User: The target is SpoVG protein from Brucesealvirus: MNITSVRVGIIPNPKNSIVGMATIEIDKCLVLSSMKIVEGKNGLFVSMPSMKGKDKEGKDGYRDVFYFMDKSKIDKLNEVIIAEYIKKSGESMEPVSDGDIPF

The starting antibody Fv, numbered sequentially along each chain, is: VH: QVQLVQSGAEVKKPGSSVKVSCKASGYKFSISVIHWVRQAPGQGLEWMGIILVRLKKTYYNQRFKGRVTITADESTSTAYMELSSLRSEDTAVYYCARTDLYYGAAAYWGQGTLVTVSS VL: DIVMTQTPLSLSVTPGQPASISCRSSQSLLNSLGITYLHWYLQKPGQSPQLLIYKVSNRFSGVPDRFSGSGSGTDFTLKISRVEAEDVGVYYCMQGTKTPDTFGQGTKLEIK

Model: Every structure and binding outcome discussed here comes from computation rather than measurement.

User: What happens with proline in place of VL Gly96?

Model: Predicted binding is reduced. In the starting design, this CDR-L3 glycine hydrogen-bonds through its backbone to the target's Lys41 and Asn42. Proline restricts the backbone and has no amide hydrogen, so it may disturb that arrangement, although the variant yields no reliable complex to check. The starting design remains the template.

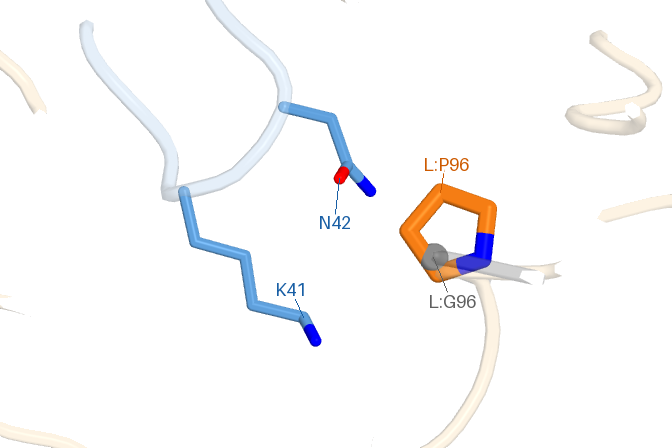
Proline in place of VL Gly96 beside target Lys41 and Asn42, with the old residue gray, the new one orange and the target's residues blue. Throughout, dashed lines are the polar contacts of just the one model drawn; the text goes by what most predictions agree on, which may be fewer bonds.

User: What about leucine in place of VH Arg54, together with glutamate in place of VL Gly96?

Model: The pair brings a large predicted loss and is dropped. In the template, VH Arg54 of CDR-H2 rests against the target's Pro14 and hydrogen-bonds to its Tyr85. Leucine cannot supply a side-chain hydrogen bond, while glutamate adds bulk and charge where the VL backbone meets target Lys41 and Asn42. Either could be responsible, and the variant's binding geometry is too uncertain to say more.

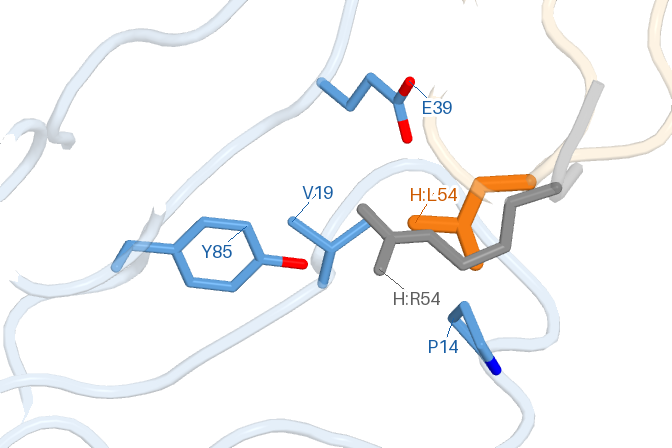
Leucine in place of VH Arg54, laid onto the template's pose, with target Pro14, Val19, Glu39 and Tyr85.

User: And phenylalanine in place of VL Tyr37?

Model: Predicted binding is essentially unchanged. Either ring at this CDR-L1 position lies against the target's Asn42, which suggests that the hydroxyl is dispensable. Elsewhere, VH Leu101 loses its backbone hydrogen bond with target Leu44, and VH Tyr102 loses its packing against target Ile82, at no evident net cost. The template keeps tyrosine.

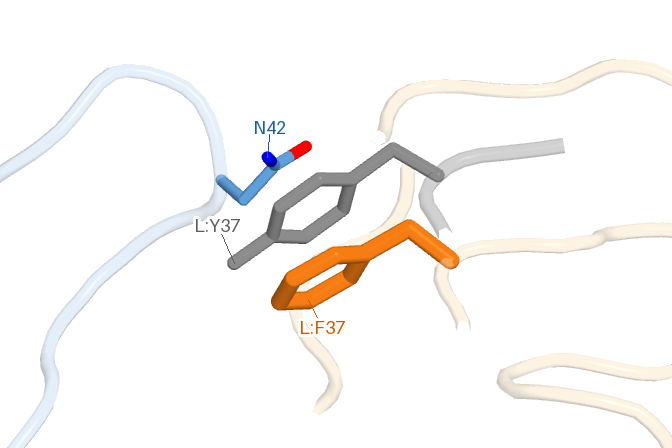
Phenylalanine in place of VL Tyr37, next to target Asn42.

User: How does the design fare with threonine in place of VH Ile31 and isoleucine in place of VH Arg54?

Model: Predicted binding falls sharply, so neither is kept. VH Ile31, in CDR-H1, only grazes the target's Glu39 and Ser89, whereas VH Arg54 engages its Pro14 and Tyr85. The variant cannot be placed on the target with confidence. Losing the arginine's hydrogen bond is a plausible cause, but this pair does not separate the two substitutions.

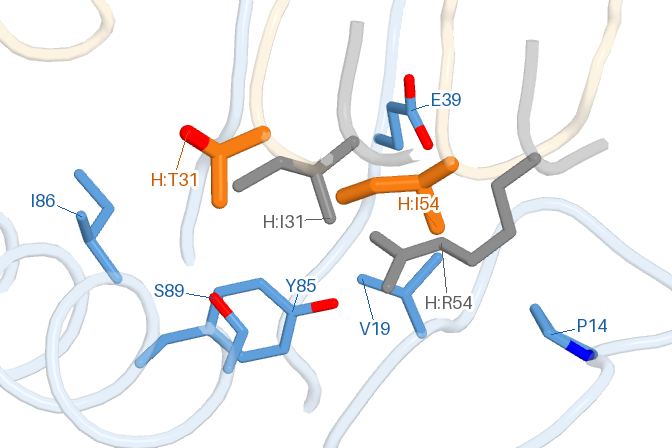
Isoleucine in place of VH Arg54 and threonine in place of VH Ile31, with target Pro14, Glu39, Tyr85 and Ser89.

User: What of valine in place of VH Tyr102, with leucine in place of VH Gly104?

Model: Predicted binding stays about level. In CDR-H3, the tyrosine leans on Glu79 and Ile82 of a target helix, which the shorter valine hardly reaches. The new leucine settles against target Gly43, whereas the glycine only brushed target Asn42.

Elsewhere, VH Ile31 gains contact with target Ser89 and VH Leu55 with target Val19, while VH Val33 loses its packing against target Lys41, and the backbone bond between VH Leu101 and target Leu44 disappears. These shifts may offset one another. The template stays as it is.

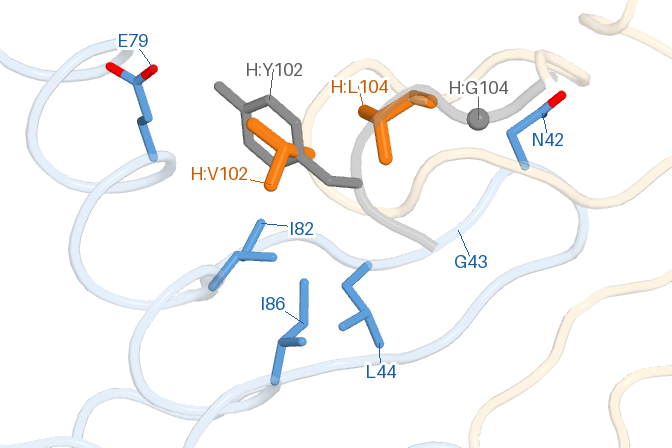
Valine in place of VH Tyr102 and leucine in place of VH Gly104, with target Asn42, Gly43, Glu79 and Ile82.

User: Suppose there is aspartate in place of VH Ile50 and leucine in place of VL Tyr37?

Model: That gives a large predicted loss, and both are discarded. In the template, VH Ile50 of CDR-H2 sits against the target's Lys41, and VL Tyr37 against its Asn42. An aspartate might seem a natural partner for lysine, but much of a lysine is a hydrocarbon stem that suits nonpolar neighbours, and this one already forms a salt bridge with VL Asp101. Losing the aromatic ring could also matter. With no dependable model of the complex, the cause remains open.

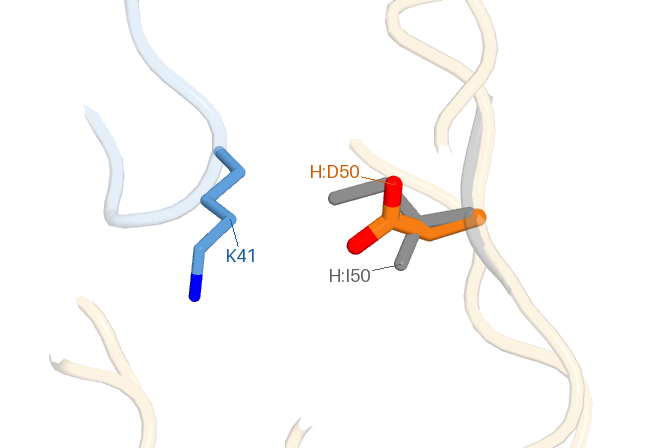
Aspartate in place of VH Ile50, superimposed on the template's pose beside target Lys41.

User: What does aspartate in place of VL Thr97 do?

Model: It makes no appreciable difference to predicted binding. Threonine and aspartate alike make only glancing contact with the target's Lys41 from this CDR-L3 position, and the added charge forms no salt bridge. Threonine stays.

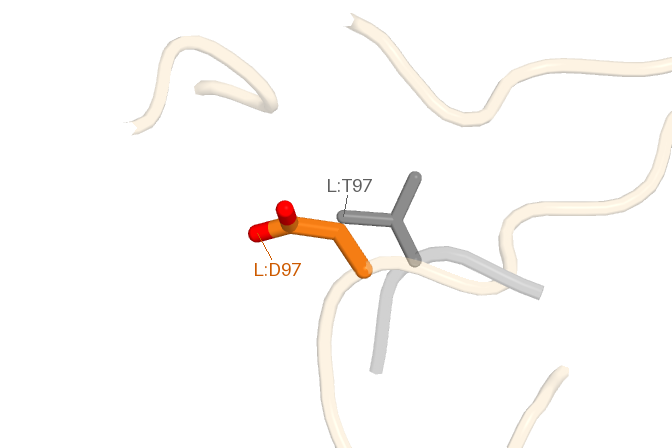
Aspartate in place of VL Thr97, with no target residue near enough to be drawn.

User: And aspartate in place of VH Ser32, plus phenylalanine in place of VH Leu55?

Model: Predicted binding is about the same. VH position 32 just skims the target's Glu39 with either side chain. In CDR-H2, VH Leu55 contacts target Pro14 and Glu39, and the larger phenylalanine extends that reach to target Asn16, Ser17 and Val19. The contacts do not explain why the broader footprint brings no benefit. Neither substitution is carried forward.

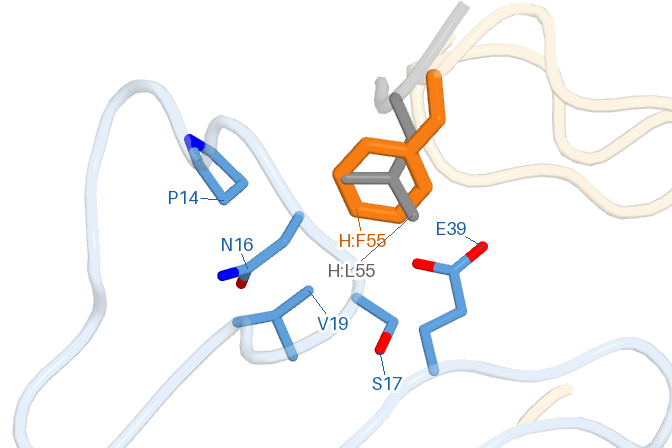
Phenylalanine in place of VH Leu55, among target Pro14, Asn16, Ser17, Val19 and Glu39.

User: What about phenylalanine in place of VH Arg54, on its own?

Model: Predicted binding is greatly reduced, and the template keeps arginine. No trustworthy bound structure emerges. A phenyl ring could in principle cover the target's Pro14, but it has neither the positive charge nor a donor for the hydrogen bond to target Tyr85. This variant isolates the position and agrees with those containing leucine and isoleucine, suggesting that nonpolar bulk cannot stand in for arginine's polar tip.

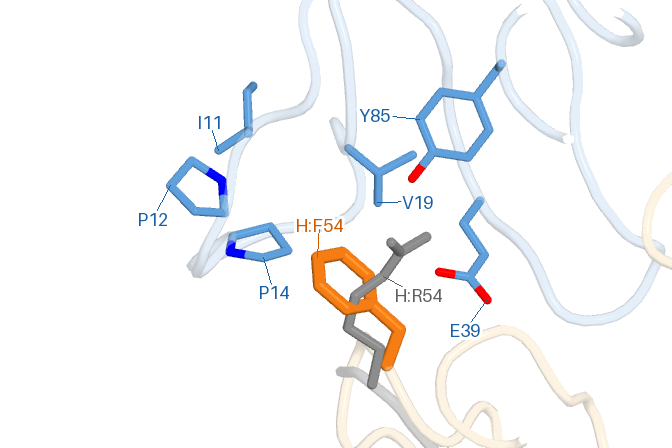
Phenylalanine in place of VH Arg54, overlaid on the template's pose, with target Ile11, Pro14, Val19, Glu39 and Tyr85.

User: How about phenylalanine in place of VH Tyr102?

Model: There is no clear predicted gain or loss. Phenylalanine lies on the target's Glu79 and Ile82 as tyrosine does, so the hydroxyl appears to add little against this helix. The template is unaltered.

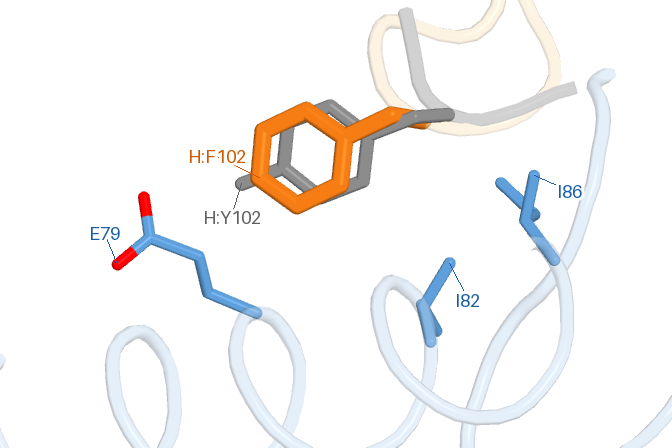
Phenylalanine in place of VH Tyr102, with target Glu79, Ile82 and Ile86.

User: What comes of leucine in place of VH Tyr102, with arginine in place of VL Leu33?

Model: The result is a large predicted gain, and this variant becomes the template. The new VH leucine keeps the contacts with target Glu79 and Ile82, and the arginine in CDR-L1 lies against target Phe45, as its predecessor did. VH Val33 no longer presses against target Lys41.

Since both new residues keep the old partners, the contacts do not account for the gain. Leucine may fit the helix better than a ring or a short valine, and arginine can interact favourably with an aromatic face. Both ideas are inferences, and neither substitution can be credited alone.

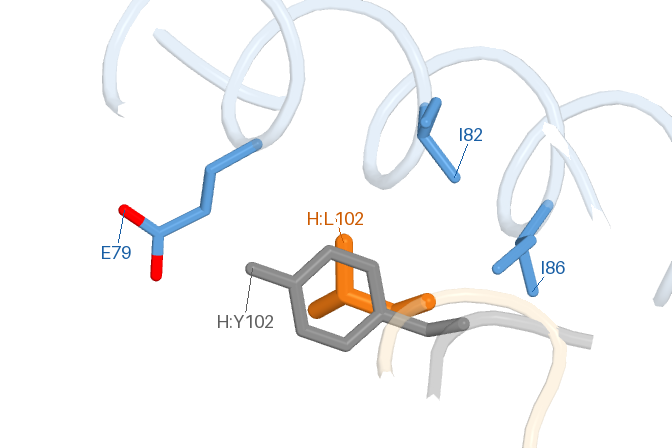
Leucine in place of VH Tyr102, with target Glu79, Ile82 and Ile86.

User: On that template, what does glutamine in place of VH Val33 do?

Model: Predicted binding is improved. This CDR-H1 valine has only faint contact with the target's Glu39, Gly40 and Lys41. Glutamine hydrogen-bonds to target Glu39 and to the backbone of target Gly40 and Gly43. Its longer side chain ends in an amide that can both donate and accept hydrogen bonds, which probably suits the accessible backbone of this loop. The glutamine joins the template.

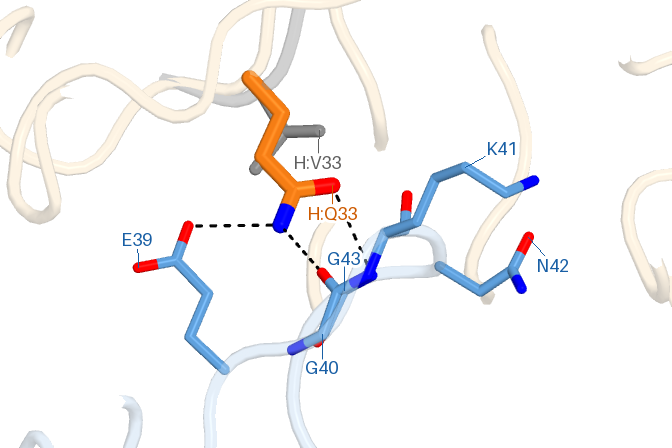
Glutamine in place of VH Val33, beside the target loop from Glu39 to Gly43.

User: What about alanine in place of VH Tyr103 and serine in place of VL Gly96?

Model: Predicted binding holds roughly steady. The CDR-H3 tyrosine only brushes the target's Glu94, and alanine makes no consistent contact. Serine preserves the backbone hydrogen bonds to target Lys41 and Asn42 and also bonds to that asparagine through its side chain. Glycine therefore seems replaceable by a small residue that leaves those backbone bonds intact. Neither substitution is adopted.

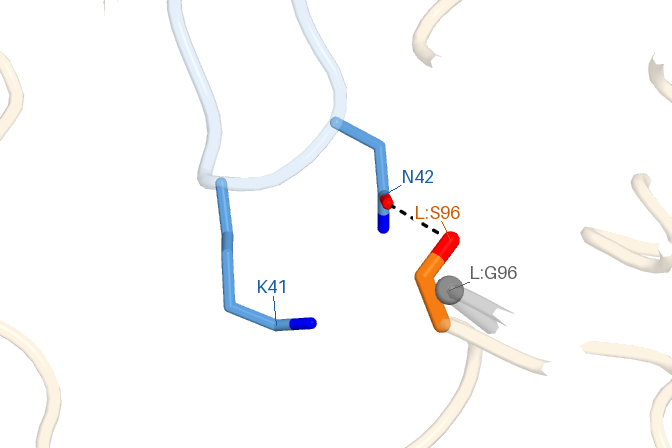
Serine in place of VL Gly96, with target Lys41 and Asn42.

User: And methionine in place of VH Ile31, with phenylalanine in place of VL Tyr37?

Model: The pair leaves predicted binding much as it was. In the current template, VH Ile31 rests on the target's Ser89, and methionine reaches its Tyr85 as well. Phenylalanine again keeps the contact with target Asn42, while VH Leu55 loses its packing against target Pro14. This may be an even trade, and the template stands.

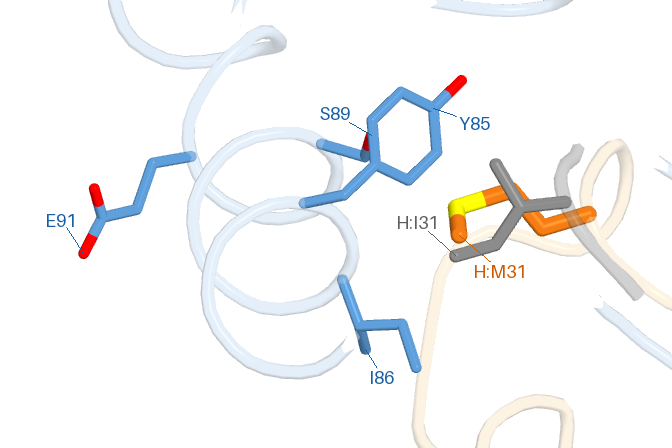
Methionine in place of VH Ile31, with target Tyr85, Ile86, Ser89 and Glu91.

User: What happens with serine in place of VL Gly96 and valine in place of VL Thr99?

Model: Predicted binding is effectively unchanged. Serine again retains the backbone bonds and adds a hydrogen bond to the target's Asn42. Valine, also in CDR-L3, nestles against target Lys41, which threonine scarcely touched. The contacts leave unexplained why these additions do not help, and neither substitution is kept.

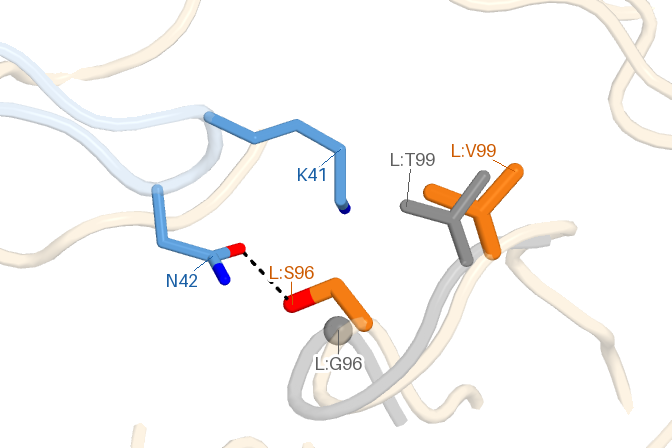
Serine in place of VL Gly96 and valine in place of VL Thr99, with target Lys41 and Asn42.

User: Which design is best overall?

Model: It is the template with glutamine in place of VH Val33, leucine in place of VH Tyr102 and arginine in place of VL Leu33. Its predicted binding is greatly improved over the start, and its interface is modelled with confidence.

Its sequence is: VH: QVQLVQSGAEVKKPGSSVKVSCKASGYKFSISQIHWVRQAPGQGLEWMGIILVRLKKTYYNQRFKGRVTITADESTSTAYMELSSLRSEDTAVYYCARTDLLYGAAAYWGQGTLVTVSS VL: DIVMTQTPLSLSVTPGQPASISCRSSQSLLNSRGITYLHWYLQKPGQSPQLLIYKVSNRFSGVPDRFSGSGSGTDFTLKISRVEAEDVGVYYCMQGTKTPDTFGQGTKLEIK

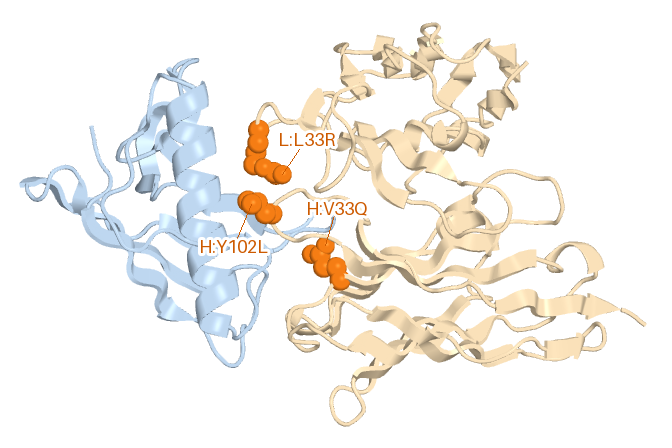
The whole final complex, with the target pale blue, the binder pale orange and the side chains that differ from the start as orange spheres.

User: So what does this target want from a binder?

Model: The predictions favor a close grip on the target loop from Glu39 to Gly43. Its Lys41 is surrounded by the nonpolar and aromatic side chains of VH Trp47, Ile50 and Tyr59, with VL Asp101 matching its charge. The loop also suits a hydrogen-bonding glutamine at VH 33, an aromatic ring at VL 37, and glycine or serine at VL 96.

Beyond that loop, they favor arginine at VH 54, spanning target Pro14 and Tyr85, and the combination of leucine at VH 102, against target Glu79 and Ile82, with arginine at VL 33, against target Phe45. The final model also has VH Leu101 pairing its backbone with target Leu44 and VH Arg98 forming a salt bridge with target Glu91, though no variant substitutes either.

The predictions argue against nonpolar replacements at VH 54 and proline at VL 96. Glutamate at VL 96, aspartate at VH 50, leucine at VL 37 and threonine at VH 31 are suspect, but appear only in paired substitutions. Extra contact, as seen at VH 31, VH 55 and VL 99, is no assurance of a predicted gain.